Scientist: The target is the transcriptional regulator MraZ from Candidatus Marinimicrobia: MTPEPNSFLGEYRYTIDEKGRVNVPAPFRKVLHPANNRTFVISKSIAKDKCLVAMPFEEWSLFEENLTRKLLRMNPIDQKWLRDLTRYATICRYDSQGRITIPKSLLEVAGLTNDAVIIGMLKQIEIWDPGELDKKSSDDEKLTEEQLAALAEKIVL

The starting minibinder is: SAEQAYFTRMFKLIMRAQAKVIQRKLGNEEALQKFEKAIEKITKKLEQPGVSPEEREKLGDEGWDAFYDIMDEYGDEDDEDVEAYRDQRRNRR

Predicted structure:
């Protein structure tokens, strides 16, 4: 743990320019260890959410290692899912102005056009089209008491 | 130092990943060898005792610059990923 923040927290809105460039929030840039050298891996969400996920390179490496251990290489569904994930995963570095360039294929997968909502999710970042985020919020807003209890037990708080 | 060792390990991992990108996108042995030689030189500097945090960051930047230079010199102008790398390039002037 350092004196700098070590988690991505908060929500930010930025425009996406014609070349697919979008700002990385300054507070998120301060989370990165200097050894990371401003490096993210951007990929599609592993859930069925229509968004992008950006991880610092070292978090992606841990995620990738964990996936390799847990997925059955012989399972056709796991192989298709893994192929979809890794096919679009892109190693990006933000520039001196704090912007990353998101490939067009990833923008299309997430429905991103003119605006991005960037959300800190502790060890990773989500990048959403505002309209898709609104749809997700409406669909998922209601958790039952049973679901909340199960989540609390799973987290072991 | 432990911090220097961690930086060097992270640098190597990132550059190894970028070497795989070079191999997949370009399929060009000359490009790969040129990149790997540049990274080897930078790695030796990172492994010297007494490298300051500022020097480590600059060396990391040099590794990325080497990657961008390879993609610029050998990259297909029609490739969307190559164009994205050019947008990420640091000012070399």
């Amino acid at each position: 743990m350092t004196p700098e923040p070590n988690s991505f927290l908060g929500e930010y809105r930025y425009t996406i320019d014609e070349k697919g460039r979008v700002n990385v929030p300054a507070p998120f840039r301060k989370v990165l260890h200097p050894a990371n050298n401003r490096t993210f891996v951007i990929s599609k969400s592993i859930a069925k959410d229509k968004c992008l996920v950006a991880m610092p390179f070292e978090e992606w490496s841990l995620f990738e290692e964990n996936l390799t251990r847990k997925l059955l290489r012989m399972n056709p569904i796991d192989q298709k899912w893994l192929r979809d994930l890794t096919r679009y995963a892109t190693i990006c570095r933000y520039d001196s102005q704090g912007r990353i360039t998101i490939p067009k294929s990833l923008l299309e997968v997430a429905g991103l056009t003119n605006d991005a909502v960037i959300i800190g999710m502790l060890k990773q970042i989500e990048i959403w089209d505002p309209g898709e985020l609104d749809k997700k919020s409406s669909d998922d807003e209601k958790l039952t008491e049973e679901q909340l209890a199960a989540l609390a037990e799973k987290i072991v708080l | 130092s432990a911090e220097q060792a961690y930086f060097t390990r992270m640098f190597k991992l990132i550059m190894r990943a970028q070497a795989k990108v070079i191999q997949r996108k370009l399929g060009n042995e000359e490009a790969l060898q040129k990149f790997e030689k540049a990274i080897e030189k930078i790695t030796k500097k990172l492994e010297q005792p007494g490298v300051s945090p500022e020097e480590r960051e600059k060396l990391g930047d040099e590794g990325w610059d080497a990657f961008y230079d390879i993609m610029d010199e050998y990259g297909d102008e029609d490739d969307e990923d190559v164009e994205a790398y050019r947008d990420q390039r640091r000012n070399r002037r």

All structures and binding effects here are computed, and none has been tested experimentally.

The first trial is F7→M + D61→E. Binder F7 rests on target A35, and D61 forms salt bridges with target R38 and R93. What happens?

Colleague: It ranks worse, so the start remains the working design. M7 still meets A35, but E61 only grazes target N37, R38 and R93. The lost salt bridges are the likely cost, though the mutations aren't separated.

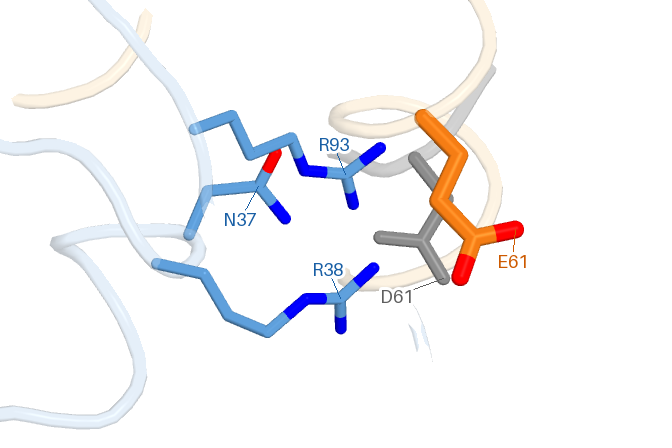
D61→E near target N37, R38 and R93, with the old side chain gray, the new one orange and target residues blue. Throughout, dashed lines are the polar contacts of just the one model drawn; the text counts only contacts that most of the models share.

Scientist: What about I14→Q + G60→A? I14 lies against target T39 and F57, while G60 brushes target N37.

Colleague: Predicted binding is essentially unchanged, and neither is kept. Q14 retains those contacts and hydrogen-bonds to target T39 and the N36 backbone, while A60 stays marginal. The new bonds may just repay the cost of burying a polar group.

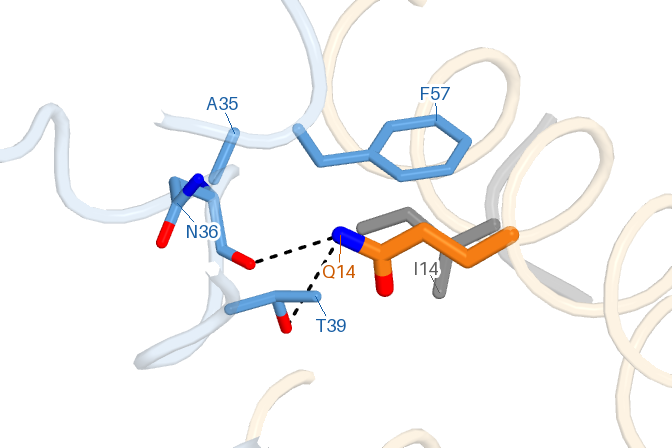
I14→Q with target N36, T39 and F57.

Scientist: And D61→I alone, replacing the aspartate that pairs with target R38 and R93?

Colleague: Predicted binding is reduced, so D61 stays. I61 hardly reaches target N37 and R93. Together with the glutamate result, this suggests the site needs both negative charge and aspartate's shorter reach.

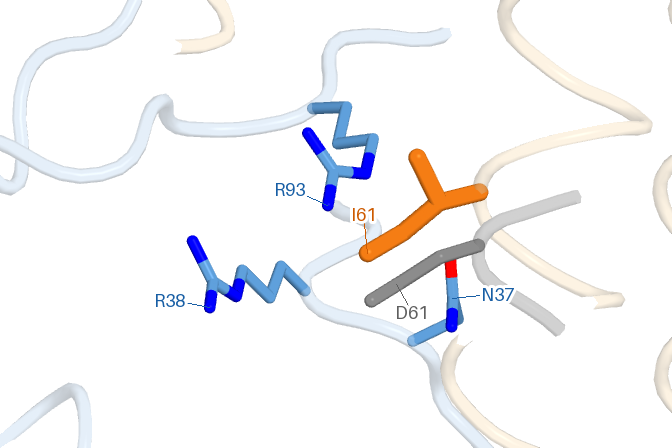
D61→I with target N37, R38 and R93.

Scientist: Next is A17→M + D87→E. A17 touches target F57, and D87 touches target K19.

Colleague: The pair ranks better and becomes the working design. M17 spans target V41, F57 and I91. E87 keeps K19, reaches target T101 and forms a salt bridge with target R21. Both longer side chains plausibly close gaps, but neither can be credited alone.

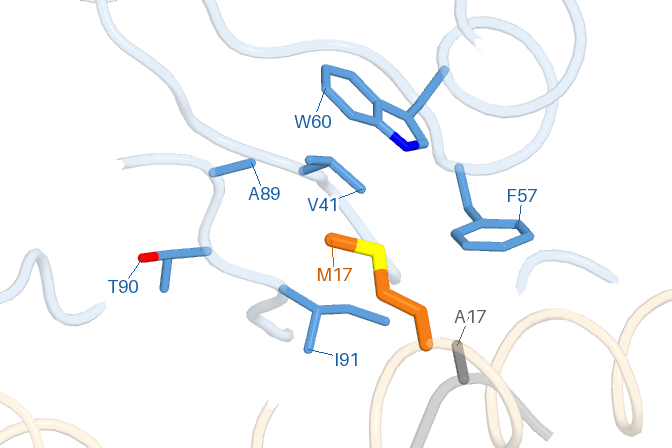
A17→M with target V41, F57 and I91.

Scientist: Binder Q18 also sits against target I91. What does Q18→L do?

Colleague: It is predicted to strengthen binding and is carried forward. L18 meets the same isoleucine, and a hydrocarbon side chain probably suits that nonpolar partner better than an amide does.

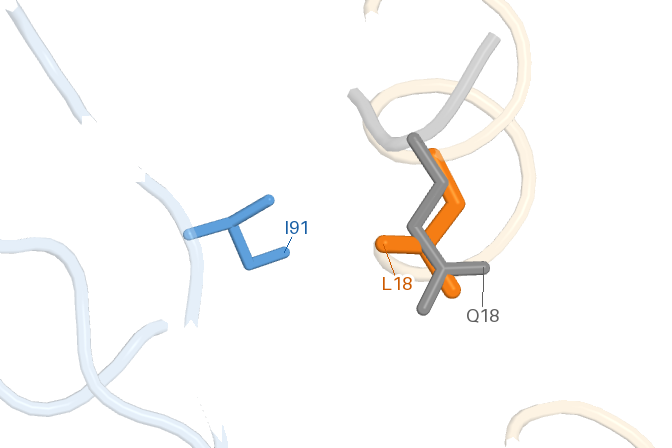
Q18→L beside target I91.

Scientist: How about V82→I, where the valine has no stable contact with the target?

Colleague: It ranks about the same, so V82 stays. Isoleucine finds no lasting partner either, which probably explains why.

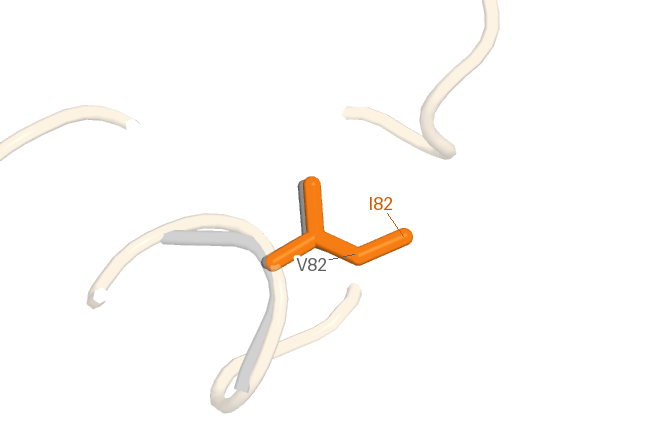
V82→I, with no target residue close enough to draw.

Scientist: Binder K20 also lacks a steady partner in the working design. What about K20→R?

Colleague: Predicted binding hardly moves, and the mutation is dropped. R20 forms a salt bridge with target E64, but binder R92 now sits near target R38 and R93. Those like charges may offset the gain.

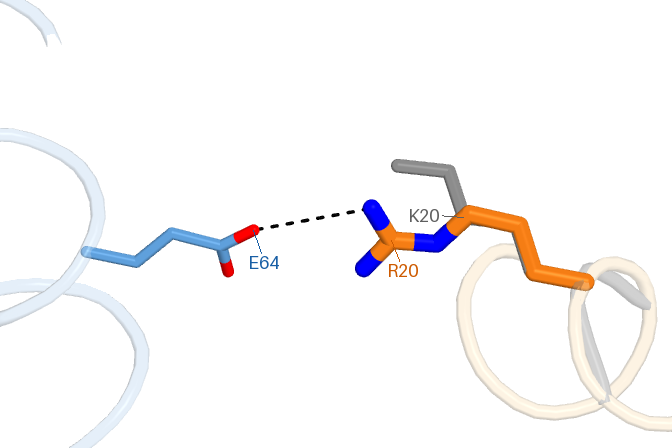
K20→R beside target E64.

Scientist: Then comes L18→A, at the leucine resting on target I91.

Colleague: It ranks far worse, so L18 is retained. Alanine scarcely reaches I91. With glutamine and leucine both making that contact, the position seems to need bulk, preferably nonpolar.

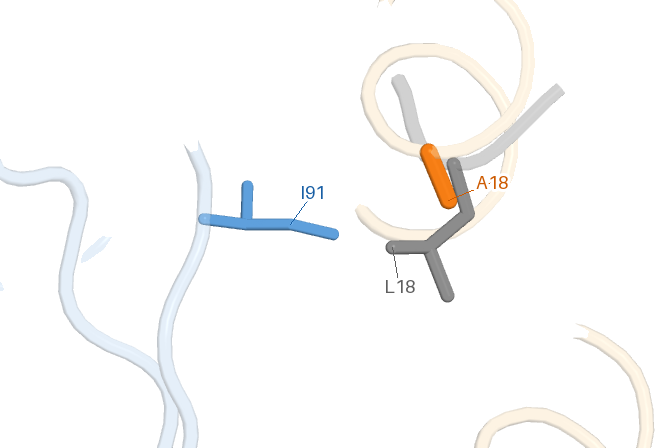
L18→A beside target I91.

Scientist: Binder Y6 lies against target H33 and A35. How does Y6→F fare?

Colleague: It is predicted to weaken binding, so tyrosine stays. F6 keeps both contacts, which leaves the hydroxyl's value unexplained. Binder R92 again approaches the target arginines, but it does so with K20→R at no net cost.

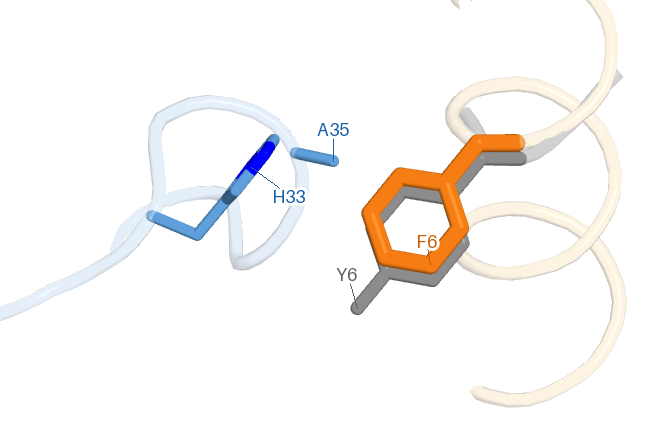
Y6→F with target H33 and A35.

Scientist: And Y68→L? That tyrosine only skims target R93.

Colleague: Predicted binding is improved, and L68 joins the working design. The leucine has no steady target contact, while binder Q88 shifts from target R99, I100 and T101 toward target R93. The effect may be indirect, through how the binder's helices settle, but the contacts don't establish that.

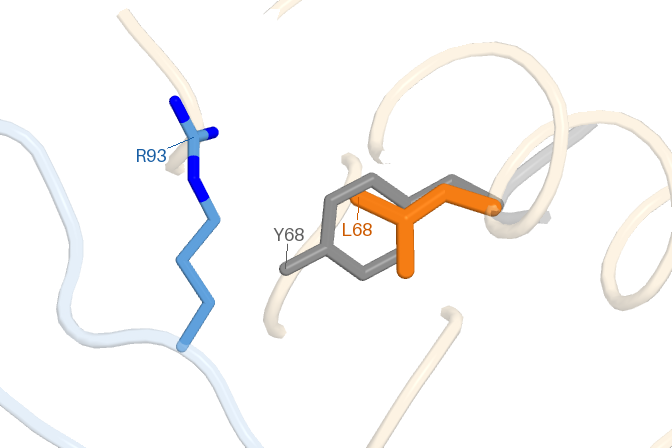
Y68→L near target R93.

Scientist: Next is E3→S + M10→L. E3 has no regular partner, and M10 touches target A35, F57 and E58.

Colleague: The ranking is about level, and neither is adopted. S3 remains unengaged, while L10 keeps A35 and F57 but loses E58. The nonpolar contacts may be the ones that count here.

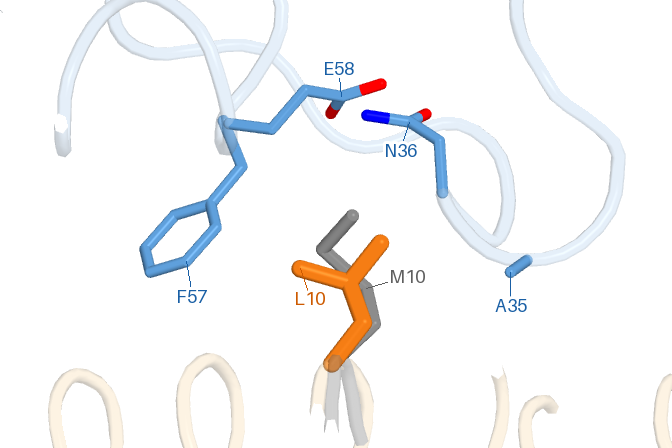
M10→L with target A35, F57 and E58.

Scientist: What about N91→E? The asparagine hydrogen-bonds to target R21 and R99 and lies against target D95.

Colleague: Predicted binding is about the same, so N91 stays. E91 forms salt bridges with both arginines but brings its negative charge close to D95. Attraction and repulsion may cancel.

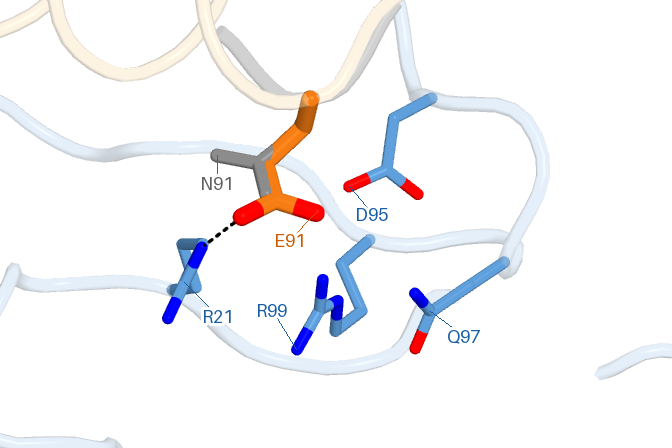
N91→E with target R21, D95 and R99.

Scientist: E80→R reverses a charge. The glutamate leans on target K104 and hydrogen-bonds to the backbone of target S105.

Colleague: It ranks much the same and isn't kept. R80 still touches K104 and trades the backbone bond for a salt bridge with target E108. This surface apparently offers partners for either charge.

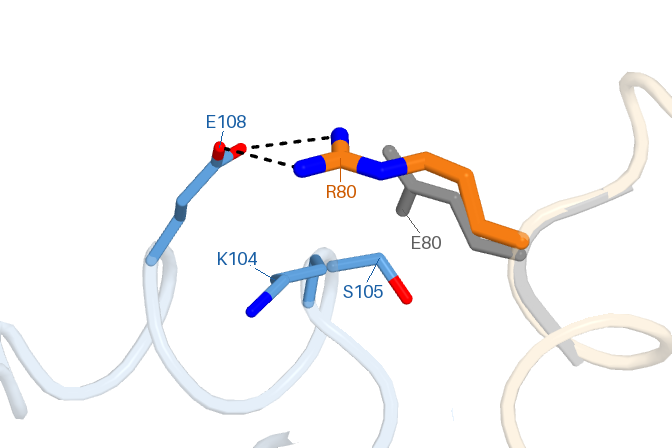
E80→R with target K104, S105 and E108.

Scientist: Binder Q88 now rests on target R93 and hydrogen-bonds to its backbone. What does Q88→L do?

Colleague: It leaves predicted binding roughly unchanged, and Q88 remains. L88 touches target R93 and D95 without that bond, and binder D61 loses its salt bridge to target R38. Added packing may balance the lost polar contacts.

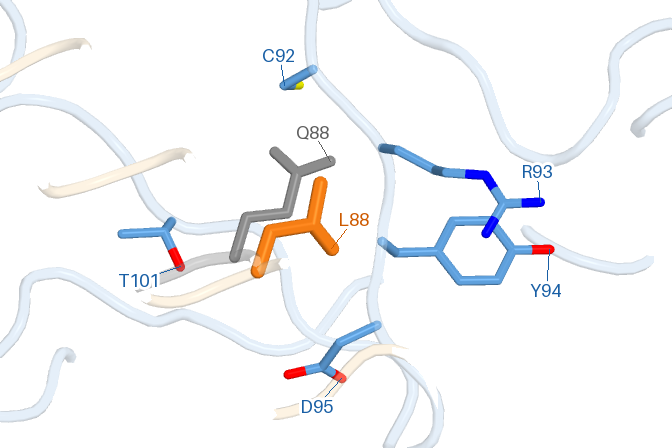
Q88→L with target R93 and D95.

Scientist: And A84→Y, where the alanine sits on target P103?

Colleague: It ranks about level, so A84 is retained. Tyrosine covers target T90, T101 and P103 and hydrogen-bonds to the T101 backbone. However, binder E80 loses its contacts with target K104 and S105, so the ring may simply exchange one foothold for another.

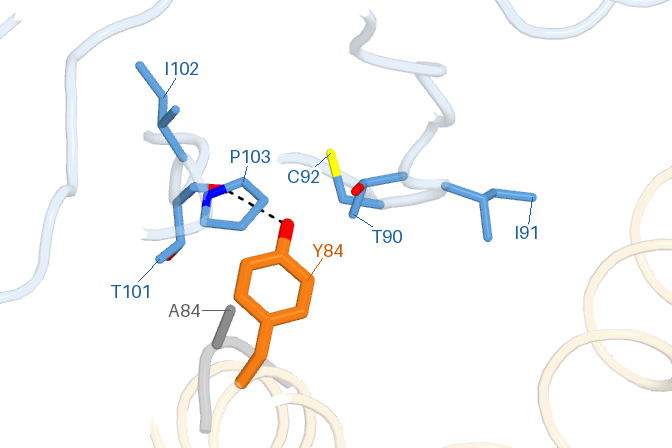
A84→Y with target T90, T101 and P103.

Scientist: How about N91→Y, back at the asparagine contacting target R21, D95 and R99?

Colleague: Predicted binding shows no real change, and the working design stands. Y91 keeps R21 and D95 and loses the R99 bond, while its backbone hydrogen-bonds to target S96. That looks like an even trade.

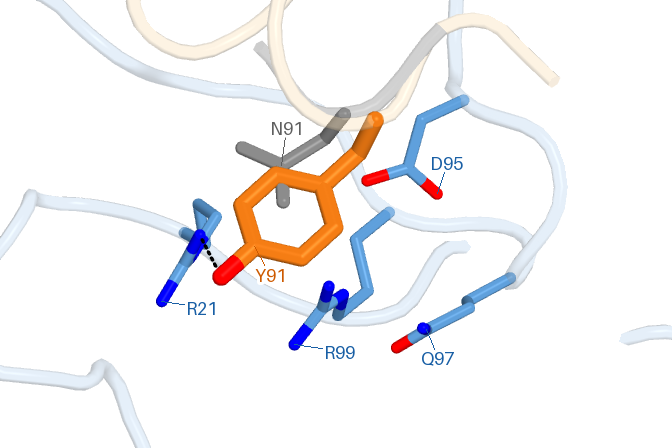
N91→Y with target R21, D95 and R99.

Scientist: What about D81→P + E87→D? D81 brushes target T90 and P103. E87 touches target K19 and T101 and forms a salt bridge with target R21.

Colleague: The pair ranks worse and is discarded. P81 has no steady contact, and D87 loses the salt bridge and only grazes its neighbors. Aspartate is probably too short here, though proline could also disturb the helix.

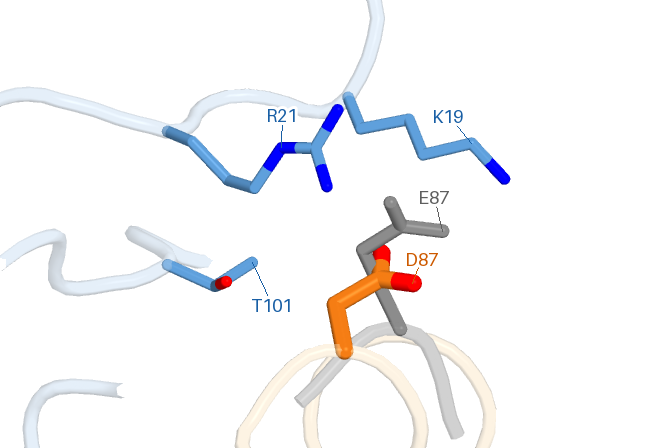
E87→D with target K19, R21 and T101.

Scientist: Which design comes out best overall?

Colleague: The one carrying A17→M + Q18→L + Y68→L + D87→E. It ranks far better than the start, and its interface is predicted with confidence. Its sequence is: SAEQAYFTRMFKLIMRMLAKVIQRKLGNEEALQKFEKAIEKITKKLEQPGVSPEEREKLGDEGWDAFLDIMDEYGDEDDEDVEAYREQRRNRR

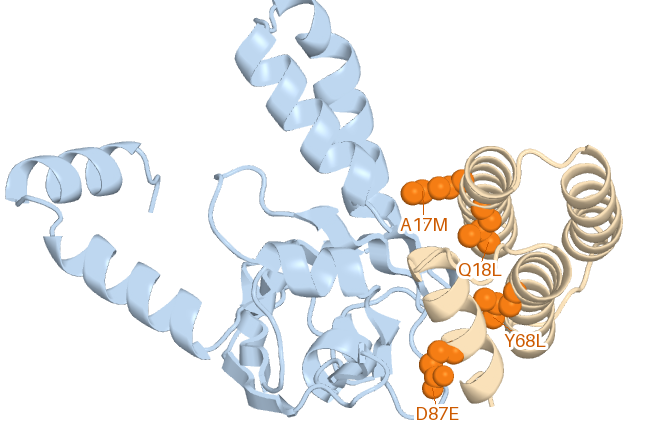
The final complex, with the target pale blue, the binder pale orange and side chains that differ from the start as orange spheres.

Scientist: So what does this target want from a binder?

Colleague: The predictions favor substantial nonpolar side chains on the binder's first helix, with M10, L13, I14, M17 and L18 covering the target patch around V41, F57 and I91. Leucine at 18 has the clearest support, and tyrosine is preferred to phenylalanine at 6.

On the third helix, binder W64 lies across target T39, I91, C92 and R93, though no trial tests it, and leucine is favored over tyrosine at 68. Acidic side chains appear to need the right length: aspartate at 61 for target R38 and R93, and glutamate at 87 for target R21.

The predictions argue against shrinking L18, removing the charge at 61, or combining proline at 81 with a shorter acid at 87. Binder positions 80, 84, 88 and 91 tolerate the substitutions tried, but new contacts there bring no predicted gain when they displace existing ones or put like charges together.